Designing a helical binder for an SCP2 domain

A surface of methionine, tyrosine and aliphatic side chains, edged by lysine and glycine-containing loops, poses a mixed chemical problem: a binder must cover nonpolar groups without stranding polar ones. Such a site, on an SCP2 domain-containing protein from Oceanobacillus, was the target of an 84-residue minibinder. All structures and binding effects described here were computed, not measured.

Target sequence: MGEIEKLVEELENQLKINPEIVNEIESVVKVSLKDTKEEYILFLKGKNPYVTQEKINNVDCLIQIDTKDFIKLANNKLNTTMAYMTGKLKVKGNIAIALKLQEILQKYNAY

Starting binder: SEEEEEEEEEEEISEEEQRAIRFLDKAFALLREMYRRGASKRLLRRAAKRIRDFFKDNPGLNSRRARRFMRELRKLEDEIERDQ

Structure prediction before any mutation:
């Protein structure tokens, strides 16, 4: 079982236990893992937030990053500002949403 | 140390713009540190361009504080280009 799968599973568990963590974000975020070409949709709004790999075309924020860097971001081990400025992390759409997502991931230690 | 508290705290800035400006302040500080440490002009130009692209992609960043940030960014970019 890979690190990304464990991260996603932990996030899903946190969303189930405390869906209120999405109250400040209320957005749909796509995370595109450039190295594996996997995509995860984080439906972080409403009373039943969830994660899916099904394709959704209209998202509020797209994050493009390699898997290892996404894991580092979730574990508070990525210099996010440096990654953004050097192109390791690409964000399309409302960047405030990406910043809120980072806070959620780091607060709940989603692996 | 209190310069930000004296400048425009009473301006109506949305929570989203405030969050974006805080990120931009970190990006500016990092750009300045990269310059101080002797990063190449190519890398510095790329980093500055990404900061400018952020503004282009967020037209709601038009507060007085956001415009002040752009003026400071322009000053740093000019300094970088004058340096050998």

In the starting model, binder helix 1 lay across target T81, M82, Y84, M85 and the stretch from N94 to K100, while helix 2 met Y84, M85 and I95. Each trial mutated the parent sequence, meaning the best binder so far, and was compared with it.

(1) F23V, M34L and A47L sharply reduced predicted binding, leaving no reliable pose. In helix 1, F23 had spanned target T81, Y84, I95 and L99, a reach valine probably lacked. M34 and A47 had bordered target M85, and the mutations could not be judged separately.

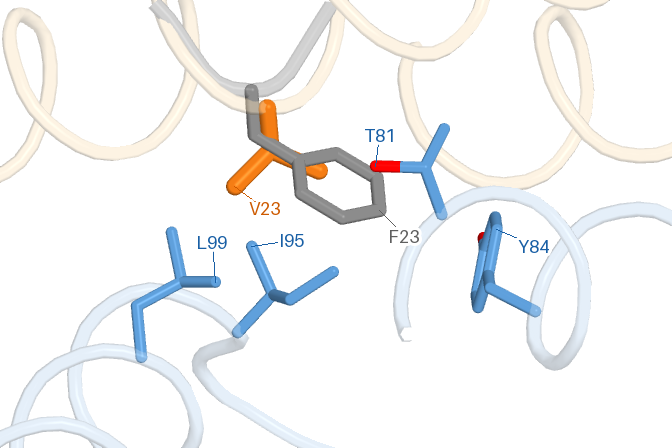
F23V overlaid on the parent pose near target T81, Y84, I95 and L99, with the old side chain gray, the new orange and target residues blue, as in all close-ups. Throughout, dashed lines are the polar contacts of just the one model drawn; the text goes by what most predictions agree on, which may be fewer bonds.

(2) A27D caused a large decrease in predicted affinity, and the binder could not be placed with confidence. This helix 1 alanine had rested against target M85, where a carboxylate would probably shed water without finding a partner.

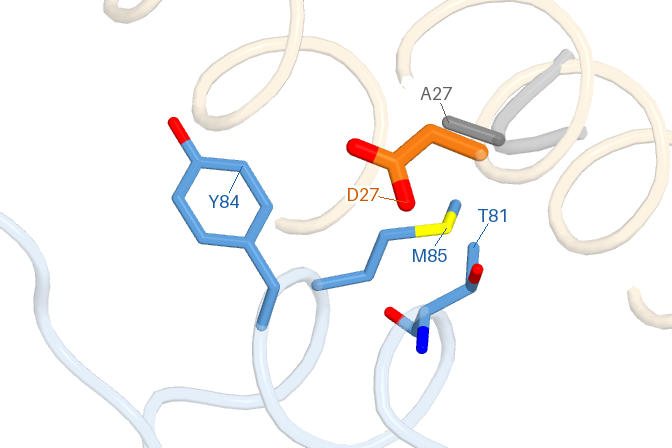
A27D overlaid on the parent pose near target T81, Y84 and M85.

(3) With A27E, predicted binding was also much weaker and the pose uncertain. A longer acid did not help, suggesting that negative charge was unsuitable beside target M85.

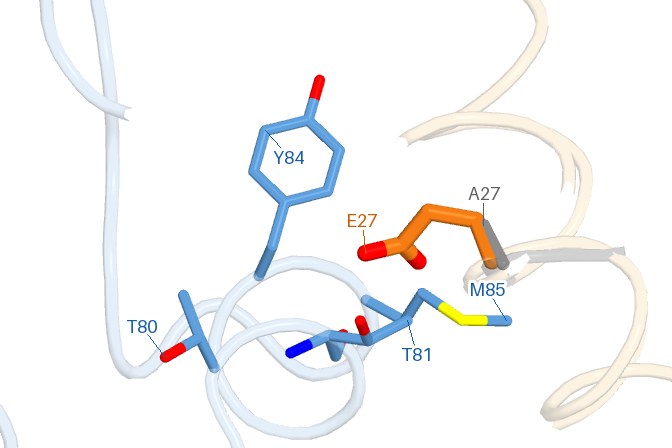
A27E overlaid on the parent pose near target T81, Y84 and M85.

(4) For R46A and R50W in helix 2, the predicted effect was strongly negative, with no dependable pose. R46 had only grazed target M85, whereas R50 had lain against Y84 and M85, making the rigid indole the likelier, though unproven, cause.

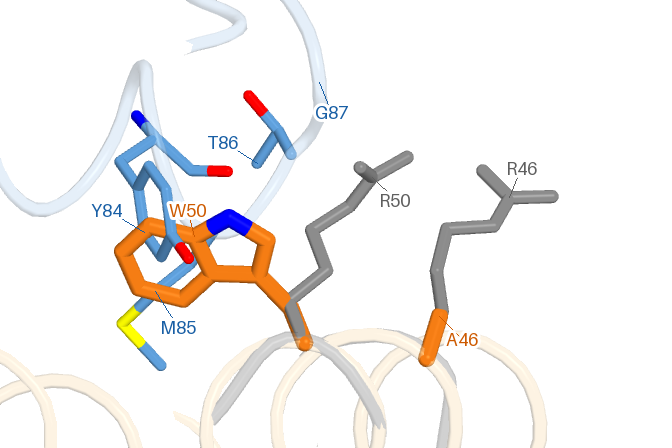
R50W and R46A overlaid on the parent pose near target Y84, M85, T86 and G87.

(5) L30Q with A47T was expected to reduce affinity, and the pose was uncertain. L30 in helix 1 had covered target T81, M82 and M85, and A47 in helix 2 had touched M85. Both mutations brought polar groups to a methionine-rich patch, perhaps at a desolvation cost.

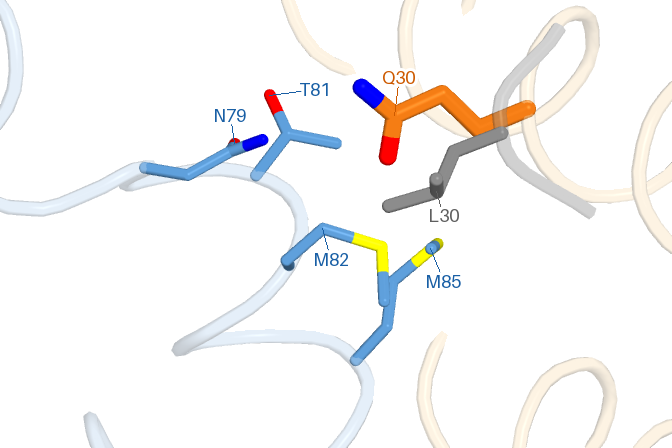
L30Q near target T81, M82 and M85.

(6) F23Q and R46N greatly weakened predicted binding and gave no trustworthy pose. An amide plausibly made a poor replacement for the ring contacting target Y84, I95 and L99, although the peripheral R46N may have contributed.

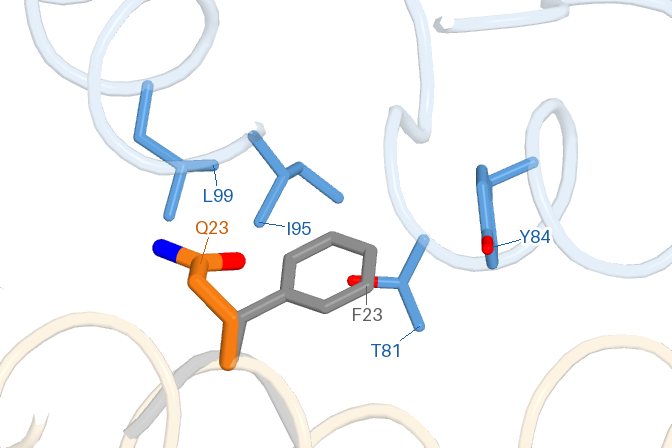
F23Q overlaid on the parent pose near target T81, Y84, I95 and L99.

(7) R19L and A27T increased predicted affinity. R19 in helix 1 had contacted target A96, L99 and K100; leucine kept only the K100 contact but removed a likely repulsion between positive charges. T27 retained target M85 and added T81. Binder F23 lost target I95, while binder loop residue N58 gained contact with it and a hydrogen bond to its backbone. Neither mutation was isolated, and both entered the parent sequence.

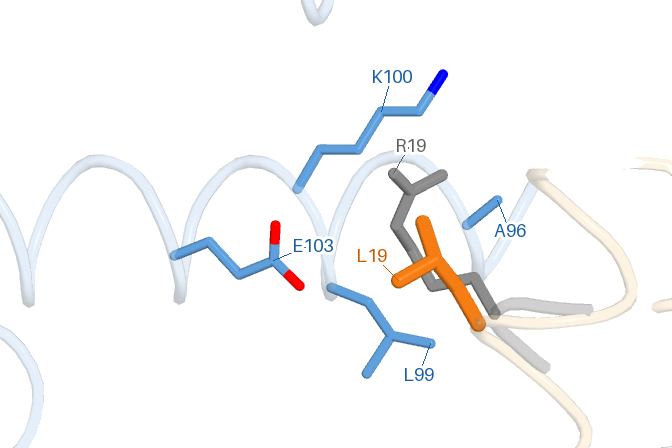
R19L near target A96, L99 and K100.

(8) After A20V and R50M, predicted binding was reduced. V20 in helix 1 gained packing against target I95 and A96, but binder N58 lost I95. In the parent, the R50 side chain hydrogen-bonded to the backbone of target Y84 and L89, and its own backbone bonded to Y84. Methionine kept only contact with M85, so lost hydrogen bonds may have outweighed the added packing.

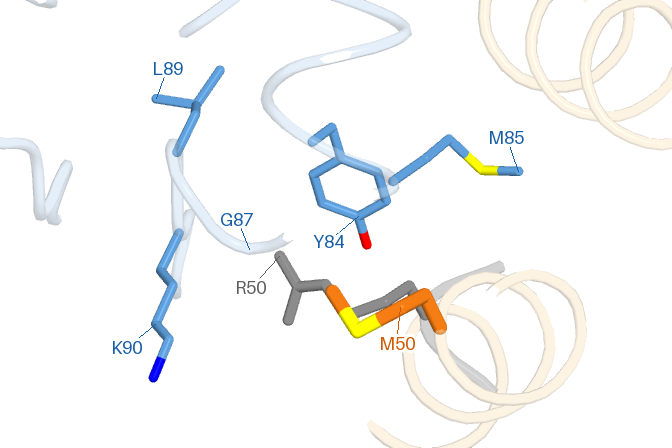
R50M near target Y84, M85 and L89.

(9) L19F, R50Q and D53V lowered predicted affinity. F19 traded target K100 for A96 and L99, while position 53 in helix 2 still only brushed Y84. Q50 preserved the hydrogen bonds to Y84 but not L89, perhaps because glutamine was too short. Binder E16, F23 and I51 also lost contacts, obscuring the cause.

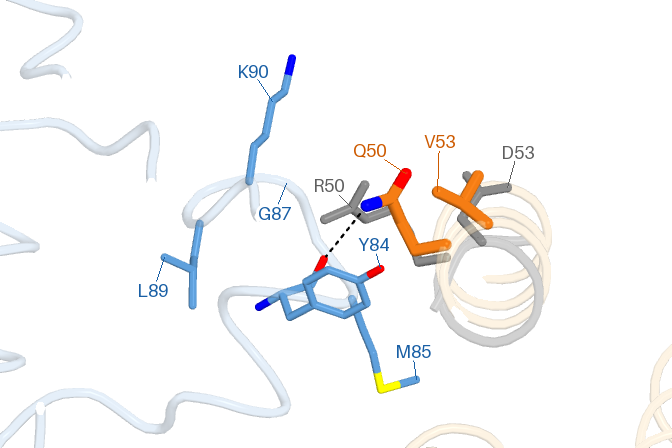
R50Q and D53V near target Y84, M85 and L89.

(10) The predicted effect of L19P, L31Q and R50K was severely negative, and no reliable pose emerged. Proline could have distorted helix 1 beside target K100, glutamine added polarity near M85, and lysine kept the charge of R50 without its branched hydrogen-bond donor group.

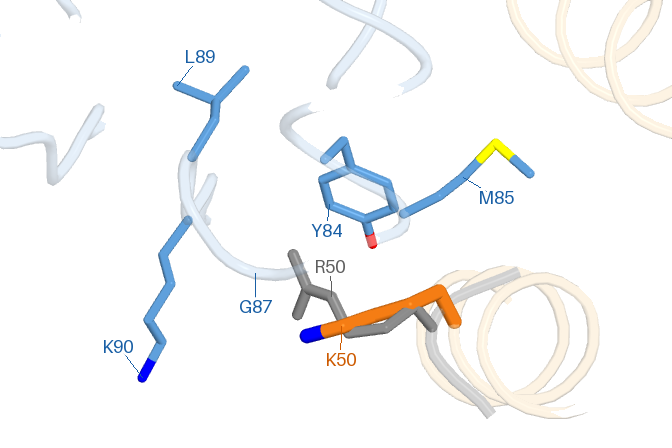
R50K near target Y84, M85 and L89.

(11) R50V alone weakened predicted binding. Valine still touched target Y84 but lost M85 and the hydrogen bonds, suggesting that this position needed both length and polar donors.

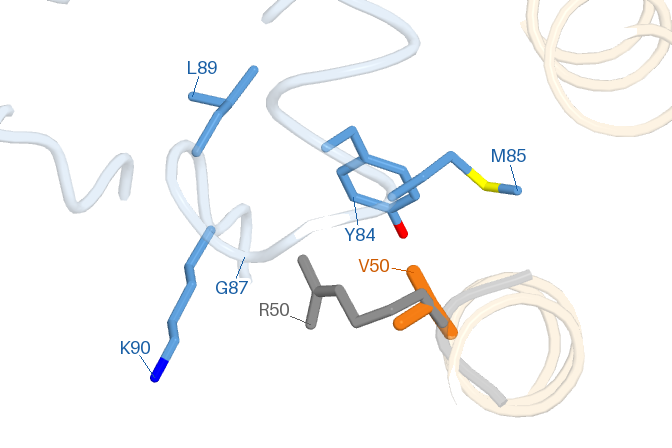
R50V near target Y84, M85 and L89.

(12) R50F was expected to reduce affinity greatly, and its pose was unresolved. A phenyl ring offered bulk but could not donate hydrogen bonds to the backbone of target Y84 and L89.

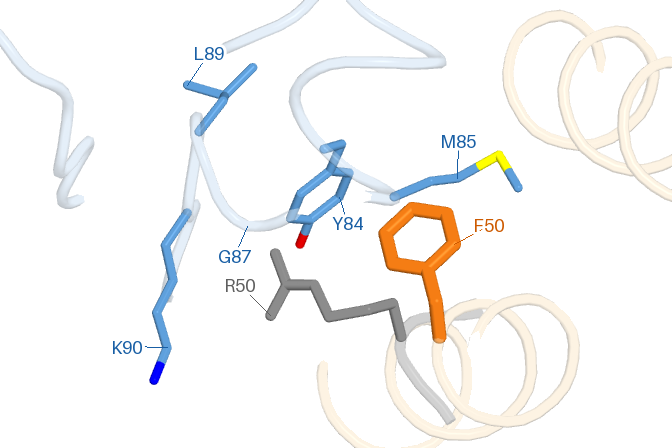
R50F near target Y84, M85 and L89.

(13) Predicted affinity decreased with R50Y. Tyrosine lay against target Y84, M85, T86 and G87 and retained the bond from its own backbone to Y84, but made none to the target backbone. Broader packing apparently could not replace the guanidinium group.

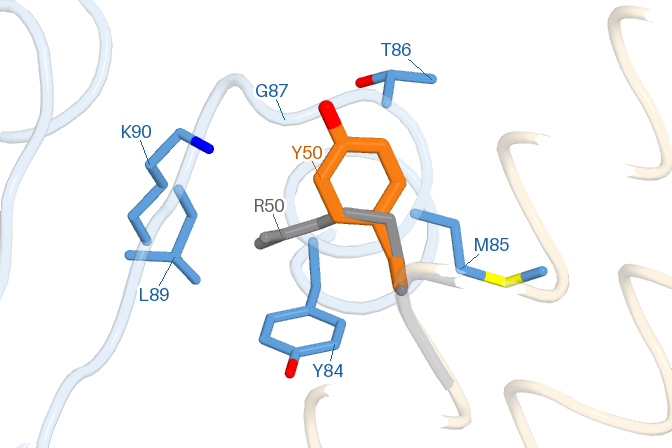
R50Y near target Y84, M85, T86 and G87.

(14) L19G with L30M gave weaker predicted binding. M30 contacted target T81, M82 and M85 just as leucine had, whereas G19 lost K100 and scarcely reached L99. Glycine, which also destabilizes helices, was the more plausible cause.

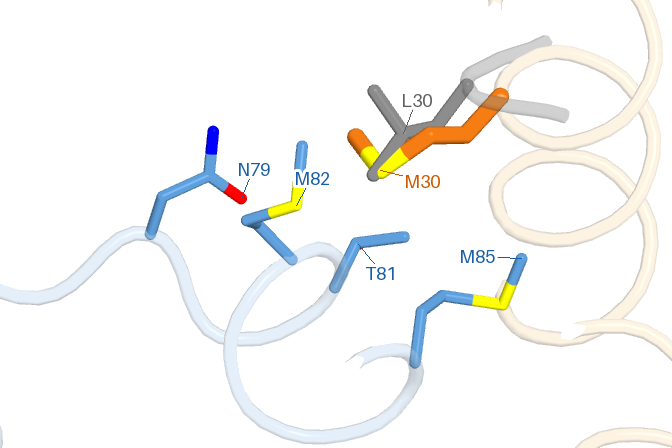
L30M near target T81, M82 and M85.

(15) F23Y, T27V and I51K produced a steep fall in predicted affinity and no credible pose. They added a hydroxyl to the ring near target L99, removed one beside T81, and replaced a helix 2 contact to M85 with a charged residue. Burial of the new polar groups was a possible explanation.

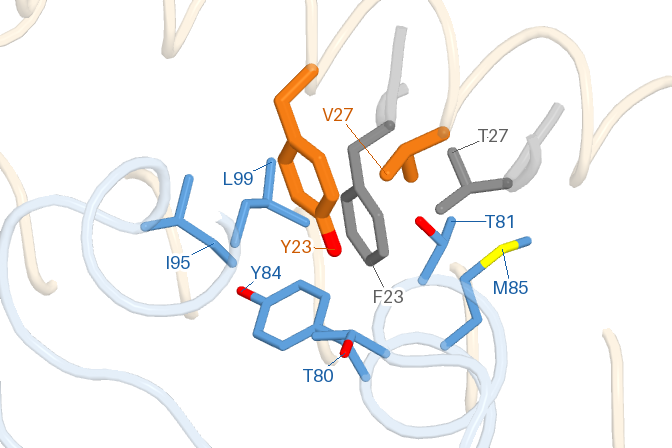
F23Y and T27V overlaid on the parent pose near target T81, Y84, M85 and L99.

(16) R50V with D53I reduced predicted binding substantially. V50 again touched only target Y84, and I53 made no stable contact. The loss exceeded that of R50V alone, implicating D53I, although the faint contact of D53 with Y84 did little to explain why.

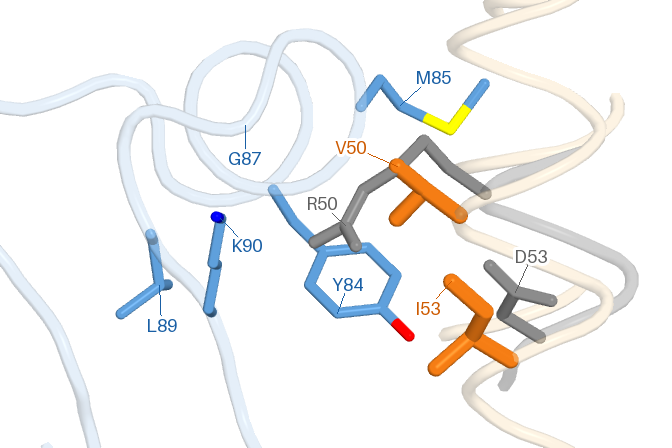
R50V and D53I near target Y84, M85 and L89.

(17) With E16D, L30V and E72L, predicted binding improved. D16 in helix 1 kept the contact with target A96 and the salt bridge to K100, and the shorter acid also touched and hydrogen-bonded to N94. V30 gave up T81 but held M82 and M85, while position 72 in helix 3 remained outside the interface. Binder F23 regained target I95, and N58 exchanged its I95 packing for a hydrogen bond to the G93 backbone. All three mutations were carried forward, their individual contributions unknown.

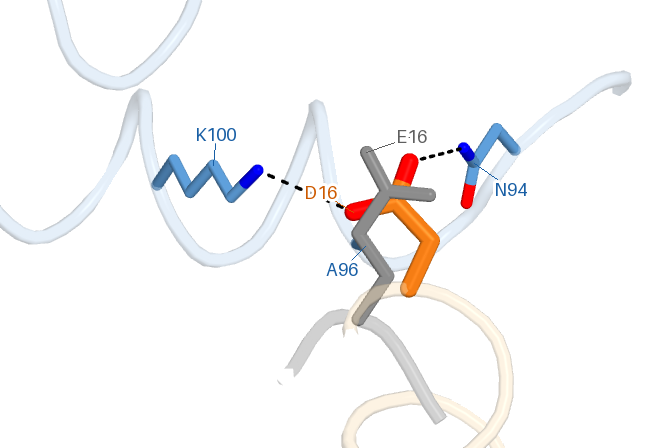
E16D near target N94, A96 and K100.

(18) F54I made predicted binding much stronger and was retained. This helix 2 position contacted target Y84 and I95 both before and after, but the gains lay elsewhere: binder D57 hydrogen-bonded to the target G93 backbone, N58 met N94, and L19 reached L99. The smaller side chain may have let the binder settle closer to the target loop.

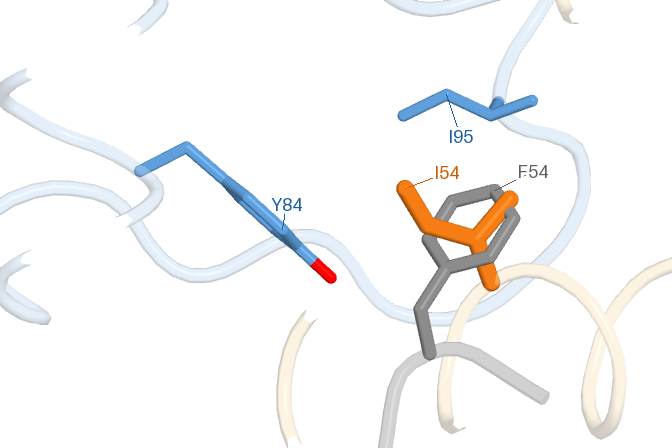
F54I near target Y84 and I95.

The best design, from trial 18, carried E16D, R19L, A27T, L30V, F54I and E72L. Its modelled interface was confident and its predicted binding far stronger than at the start, although binder E15 lay near the like-charged target E24.

Final binder: SEEEEEEEEEEEISEDEQLAIRFLDKTFAVLREMYRRGASKRLLRRAAKRIRDIFKDNPGLNSRRARRFMRLLRKLEDEIERDQ

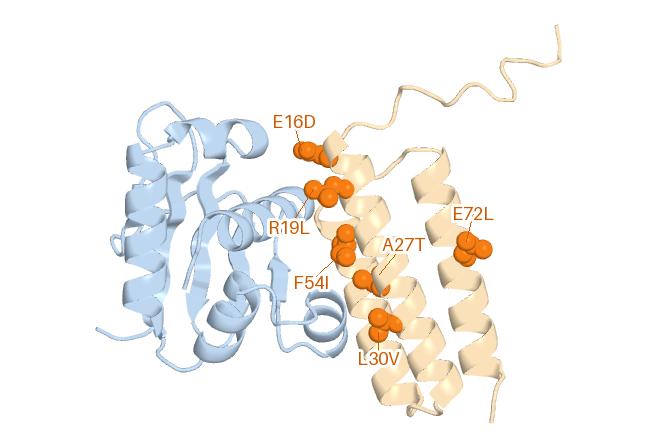
The final complex, with the target pale blue, the binder pale orange and side chains differing from the start as orange spheres.

Overall, the predictions favored a largely nonpolar core with polar anchors at its edges. Target M82 and M85 were covered by uncharged binder residues, with T27, V30 and I51 all meeting M85. The surface formed by target T81, Y84, I95 and L99 suited binder F23, though its replacements were tested only in combination, and isoleucine was clearly preferred to phenylalanine at binder position 54. At the edges, the models favored arginine at 50 to hydrogen-bond to the target backbone around Y84 and M85, D57 and N58 to engage the backbone from G93 to I95, and an acid at 16 with leucine at 19 beside target K100. The predictions argued against acids at binder position 27 and every tested replacement of R50 and, less directly, against new charges or amides near target M85, positive charge beside K100, and glycine or proline within helix 1.